User: A tryptophan sits on a helix of the target, a bacterial RidA family protein, with lysines nearby. How does a 71-residue minibinder meet that site?
The target sequence: MSINRLAPTALFFITLFIASYSFASDNKPAPSAERQVPVEYFNAPGAEQRNLPFSEAVRVGDLLFLSGKIGTVPGKQGLVKGGIQPETRQTMDNIKAVLERHGATMDHLVKCTVFLADIKEWAKMNEVYVTYFKHHKPARSALAASGLALDSRVEIECIASL
The starting binder: MSAEARAVAAVLEEYGPDEYDEVVAYPWGDGITVNAQREDEDGDVHLYQYEVDRETGEVEQTFAQVVKAVR

Advisor: It lays a four-stranded sheet against the helix and neighbouring loops. The binder's Asn35, Gln37, Leu47 and Phe63 surround that tryptophan, Trp122, while its first strand runs past the target's Lys124, Glu127 and Val130. Every structure here is computed, as is every verdict on whether binding rises, falls or holds; nothing is measured. Each variant is compared with the incumbent, the best design so far.

User: What happens on changing the binder's glutamine 37 to isoleucine?

Advisor: The substitution is predicted to strengthen binding, and this variant becomes the incumbent. On the second strand, Gln37 hydrogen bonds to the target backbone at Lys120 and Ala123 and touches Trp122. Ile37 gives up those bonds but still rests against Lys120 and Ala123. A branched hydrocarbon probably suits the alanine methyl and the lysine's nonpolar stem, and costs less to remove from water. Nearby, the target's Lys124 gains a salt bridge to binder Glu22 and loses contact with Val24.

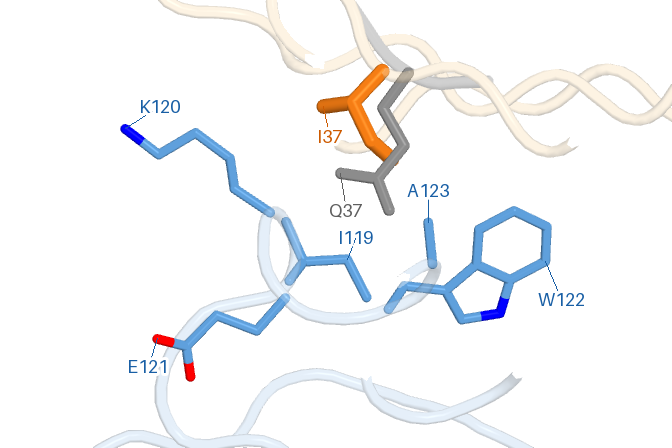
Glutamine 37 to isoleucine, with the old side chain gray, the new one orange, and target residues including Lys120, Trp122 and Ala123 blue. Each close-up shows one of several predicted models, with close polar atoms joined by dashes; the description keeps to bonds found in a majority of the models.

User: What about proline 27 to phenylalanine, valine 45 to tyrosine and tyrosine 48 to isoleucine?

Advisor: The modelled interaction gets much weaker, so the incumbent stays. Position 27 has no lasting target contact either way, and 48 only grazes Trp122. Tyr45, on the third strand, meets the target's Ile119 and Lys120 as valine does. However, binder Glu39 loses its salt bridge to Lys120 and Ile37 leaves Ala123, despite new hydrogen bonds from Trp28 to the target backbone. The larger ring may crowd this corner, but no single substitution can be blamed.

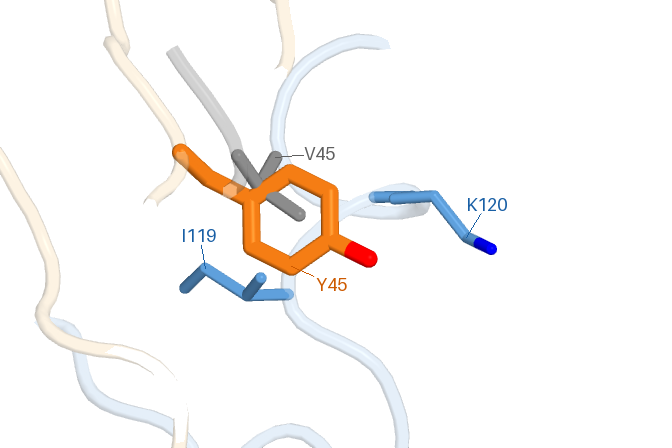
Valine 45 to tyrosine, beside the target's Ile119 and Lys120.

User: And valine 24 to isoleucine, glycine 29 to arginine and glutamine 49 to glutamate?

Advisor: This set is expected to enhance affinity, and all three enter the incumbent. Ile24, on the first strand, keeps valine's contacts with the target's Ala123 and Glu127 and also reaches Lys124. Arg29 extends from a loop to hydrogen bond with the backbone of target His135, where glycine offers no steady contact. Glu49 just brushes Trp122, and binder Trp28 loses a contact with Val130. Added reach plausibly helps, though the credit cannot be divided.

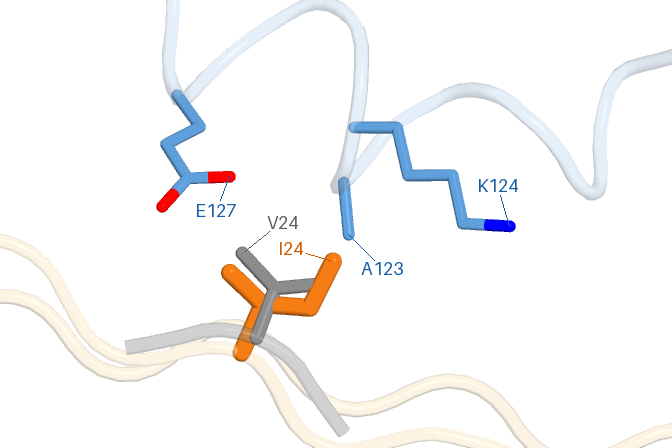
Valine 24 to isoleucine, with the target's Ala123, Lys124 and Glu127.

User: Suppose we change isoleucine 37 to phenylalanine, glutamate 39 to lysine, tyrosine 48 to arginine and glutamate 51 to isoleucine.

Advisor: Predicted binding falls sharply, and the incumbent stands. No reliable bound arrangement emerges, so only the old contacts offer clues. In the incumbent, Ile37 fits against the target's Lys120, Trp122 and Ala123, where a phenyl ring might be too bulky. Lys39 would replace the acidic partner of Lys120 with another positive charge. Positions 48 and 51 have little or no target contact to lose.

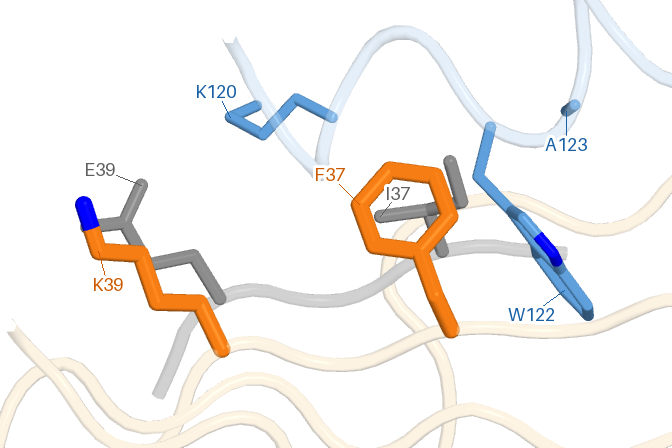
Isoleucine 37 to phenylalanine and glutamate 39 to lysine, near the target's Lys120, Trp122 and Ala123.

User: How does glutamate 51 to aspartate fare alone?

Advisor: Expected affinity is about the same, and the incumbent keeps Glu51. Neither acid holds a steady target contact from this spot on the third strand, so shortening the side chain while preserving its charge apparently matters little.

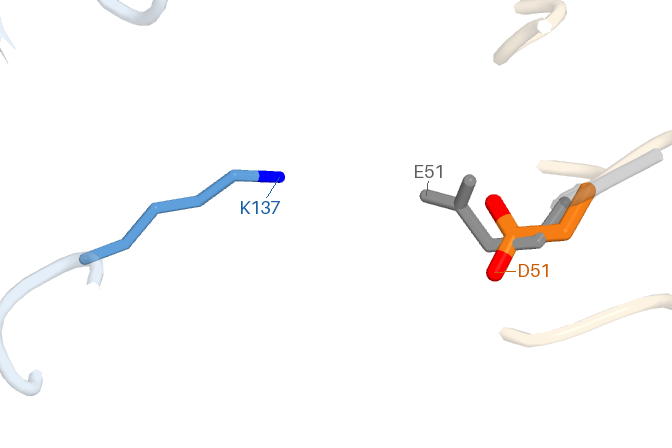
Glutamate 51 to aspartate, with the target's Lys137.

User: What does leucine 47 to serine do?

Advisor: It is predicted to weaken binding greatly, so leucine stays. Leu47, on the third strand, lies against both Ile119 and Trp122 of the target. Serine retains only the tryptophan contact, and binder Ile37 also slips from Ala123. A small polar side chain likely leaves this hydrophobic patch poorly covered.

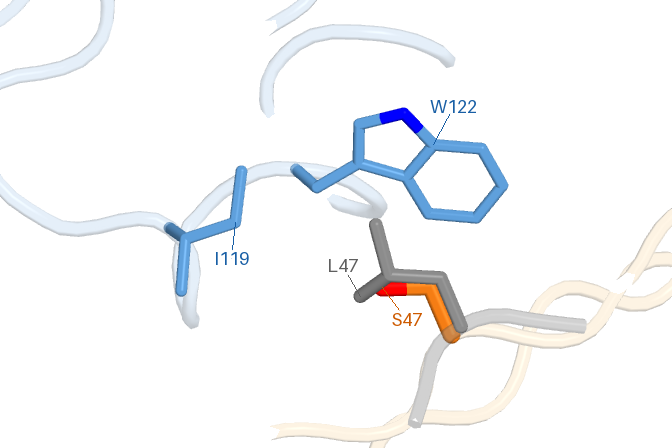
Leucine 47 to serine, facing the target's Ile119 and Trp122.

User: And glutamate 39 to arginine?

Advisor: A large loss of affinity is predicted, and the variant is set aside. Glu39, on the second strand, forms a salt bridge with the target's Lys120, whereas arginine puts a positive charge close to that lysine. Trading attraction for repulsion is the likely cause, and it fits the earlier variant containing Lys39.

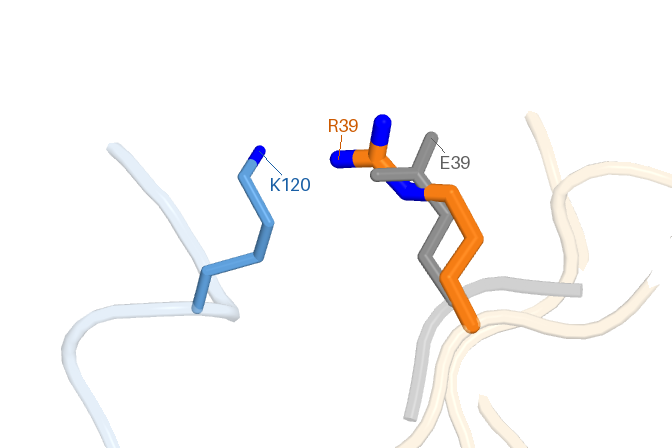
Glutamate 39 to arginine, next to the target's Lys120.

User: Take glutamate 22 to tryptophan, alanine 25 to histidine, glutamate 39 to aspartate and phenylalanine 63 to isoleucine.

Advisor: Together they make the modelled interaction far weaker, leaving the incumbent in place. The new contacts are unknown because the binder cannot be placed with confidence. Trp22 cannot reproduce glutamate's salt bridge to the target's Lys124, and Ile63 removes the fourth strand's aromatic ring from beside Trp122. Asp39 keeps the charge facing Lys120, while His25 adds bulk where alanine scarcely meets Glu127. Their separate effects are unresolved.

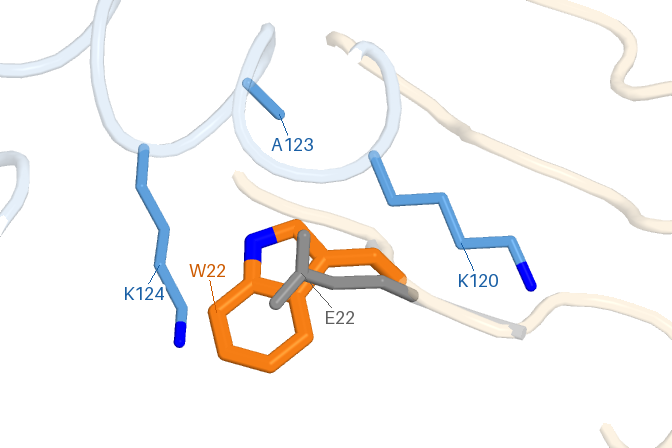
Glutamate 22 to tryptophan, near the target's Lys120, Ala123 and Lys124.

User: What of glutamate 22 to leucine, tyrosine 26 to glutamine, tyrosine 48 to glutamate and glutamate 51 to lysine?

Advisor: These are expected to reduce affinity severely, and none is kept. Again there is no dependable model of the complex. Tyr26 ordinarily spreads from the first strand across the target's Asn126, Glu127 and Val130, a surface glutamine may cover poorly. Leu22 removes the charge facing Lys124. The substitutions at 48 and 51 alter charge at the margins and could also affect the binder's own sheet.

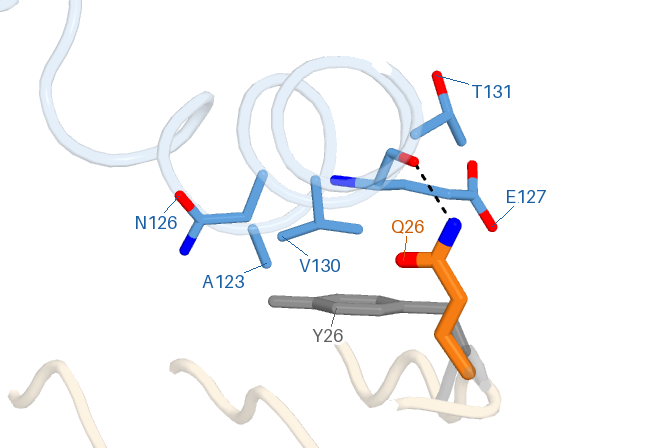
Tyrosine 26 to glutamine, with target residues including Asn126, Glu127 and Val130.

User: How about glutamate 22 to alanine, tyrosine 26 to tryptophan, leucine 47 to lysine and tyrosine 48 to phenylalanine?

Advisor: The incumbent stays, as predicted binding is much weaker and no trustworthy binding geometry appears. Lys47 would bring a charge to the target's nonpolar Ile119 and Trp122, a reasonable suspect given the serine result. Ala22 also drops the salt bridge to Lys124, Trp26 enlarges the ring over Val130, and Phe48 removes a peripheral hydroxyl. This combination cannot tell us whether tryptophan alone would fit at 26.

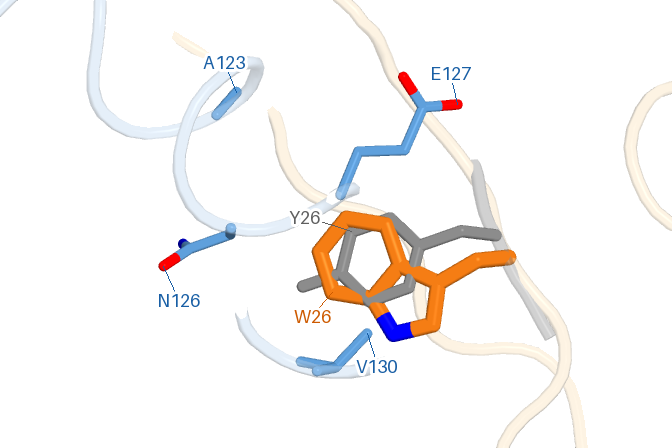
Tyrosine 26 to tryptophan, beside the target's Ala123, Asn126, Glu127 and Val130.

User: What if glutamate 39 to aspartate is the only substitution?

Advisor: Binding is predicted to hold about steady, and Glu39 remains. Aspartate preserves the salt bridge to the target's Lys120 and also nestles against it. Set beside arginine, this suggests that charge matters more than length here. It also makes Asp39 an unlikely sole cause of the loss in the earlier combination.

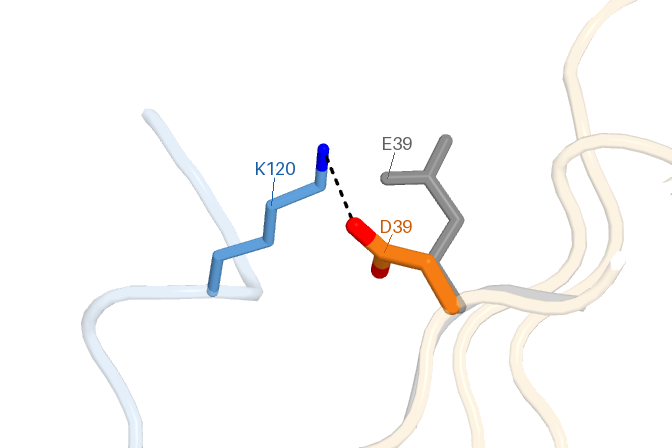
Glutamate 39 to aspartate, with the target's Lys120.

User: Does the same apply to glutamate 22 to aspartate?

Advisor: The modelled interaction is essentially unchanged, and so is the incumbent. Yet the contacts differ: Glu22, on the first strand, lies along the target's Lys124 and forms a salt bridge, while Asp22 hardly reaches it. That bridge therefore seems dispensable. Negative charge might still help, but the uncharged replacements at 22 all come with other substitutions.

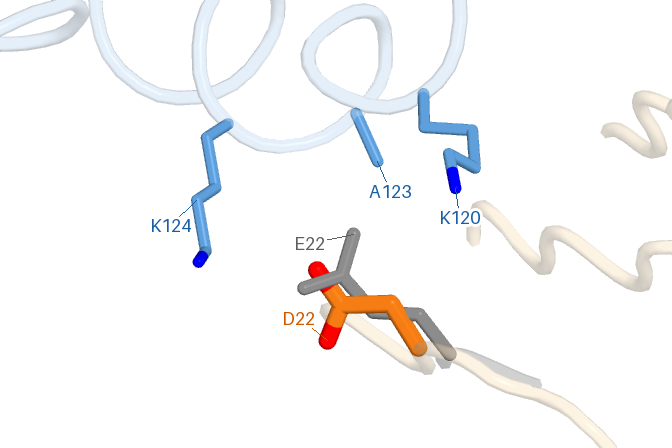
Glutamate 22 to aspartate, near the target's Lys120, Ala123 and Lys124.

User: And leucine 47 to glutamate?

Advisor: Computed affinity drops steeply, so Leu47 is retained. Glutamate still touches both Ile119 and Trp122 on the target, which shows that contact alone is not enough. Its carboxylate probably gives up favorable interactions with water and finds no compensating charge. As with serine, the inference is that this position needs hydrophobic surface.

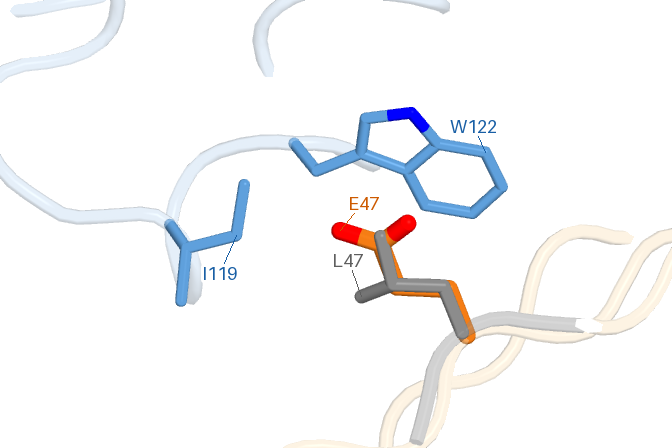
Leucine 47 to glutamate, against the target's Ile119 and Trp122.

User: What follows from alanine 9 to glutamate, alanine 10 to leucine, glutamate 13 to alanine and proline 17 to glutamate?

Advisor: The group is predicted to strengthen binding, making this variant the new incumbent. Positions 9, 10 and 13 lie in the binder's helix and 17 in the following loop. None has a steady target contact before or after, so the contacts do not explain the gain. An effect on the binder's fold or overall charge is possible.

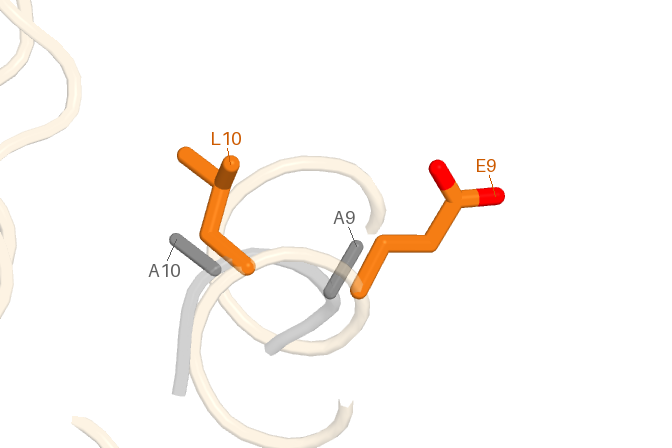
Alanine 9 to glutamate and alanine 10 to leucine, with no target residue close enough to draw.

User: What about asparagine 35 to glutamine?

Advisor: That is expected to reduce affinity greatly, and Asn35 stays. From the second strand, asparagine touches the target's Trp122 and Ala123 and hydrogen bonds to Asn126. Glutamine keeps the bond and the tryptophan contact but leans on Asn126 instead of Ala123. Binder Tyr26 loses contact with Asn126 and Glu127, and Ile24 with Lys124, although Trp28 gains His136. One extra methylene seems to push the first strand off the target helix.

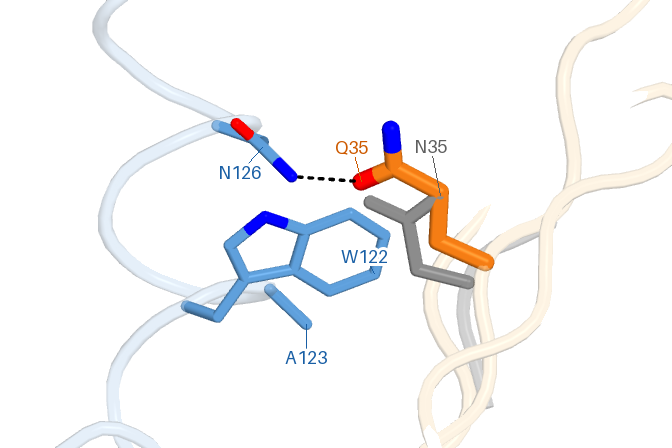
Asparagine 35 to glutamine, among the target's Trp122, Ala123 and Asn126.

User: Consider tyrosine 26 to arginine, arginine 29 to lysine, isoleucine 37 to leucine and leucine 47 to alanine.

Advisor: The modelled interaction becomes far weaker, with no convincing docked structure, and the incumbent holds. Ala47 removes much of the hydrocarbon covering the target's Ile119 and Trp122, and Arg26 replaces the ring lying over Val130. Lys29 and Leu37 are milder substitutions, though they could disturb the His135 hydrogen bond and the fit at Ala123. The loss belongs to the set as a whole.

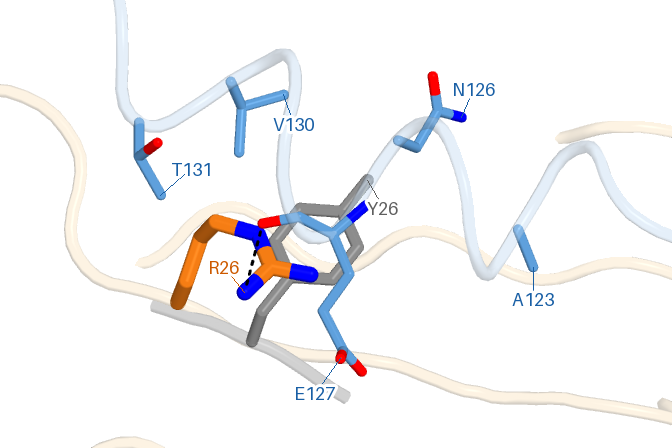
Tyrosine 26 to arginine, with target residues including Asn126, Glu127 and Val130.

User: And arginine 6 to glutamine, leucine 10 to alanine, isoleucine 37 to glutamine and glutamate 49 to glutamine?

Advisor: They are predicted to weaken binding, so none is adopted. Gln37 recovers its hydrogen bonds to the target backbone at Lys120 and Ala123, Gln49 loses a faint touch on Trp122, and helix positions 6 and 10 still lack steady target contacts. The result agrees with the earlier preference for isoleucine at 37, although the other substitutions may contribute.

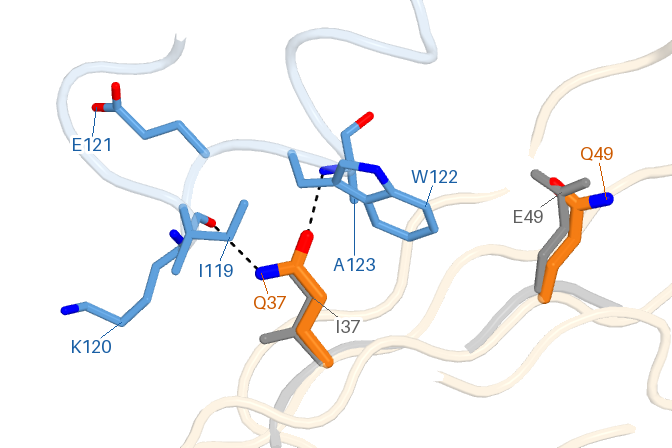
Isoleucine 37 to glutamine and glutamate 49 to glutamine, with target residues including Lys120, Trp122 and Ala123.

User: Which design comes out best overall?

Advisor: The incumbent carrying Glu9, Leu10, Ala13, Glu17, Ile24, Arg29, Ile37 and Glu49. It is predicted to bind far more strongly than the starting design, and its interface is modelled with confidence.
Its sequence: MSAEARAVELVLAEYGEDEYDEVIAYPWRDGITVNAIREDEDGDVHLYEYEVDRETGEVEQTFAQVVKAVR

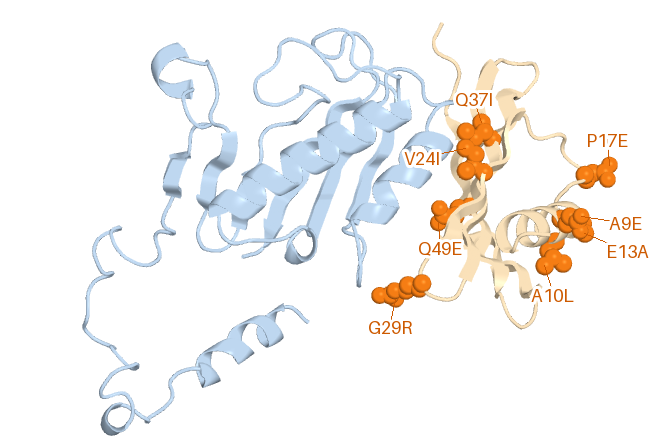
The final complex, with the target pale blue, the binder pale orange, and side chains that differ from the start as orange spheres.

User: So what does this target want from a binder?

Advisor: The predictions favor hydrophobic cover around the target's Ile119, Trp122 and Ala123, with leucine at binder position 47 and isoleucine at 37. They favor an acid of either length at 39, facing Lys120, and the short amide of Asn35, bonded to Asn126.

The best model also sets the binder's Val45 and Val67 against Ile119, Phe63 against Trp122, Ile24 and Tyr26 along the target helix, Trp28 against Phe133 and Lys137, and Arg29 by the His135 backbone, though none of these is tested alone. Either acid serves at 22 and 51.

The predictions argue most clearly against a polar or charged residue at 47, a positive charge at 39 and a longer amide at 35.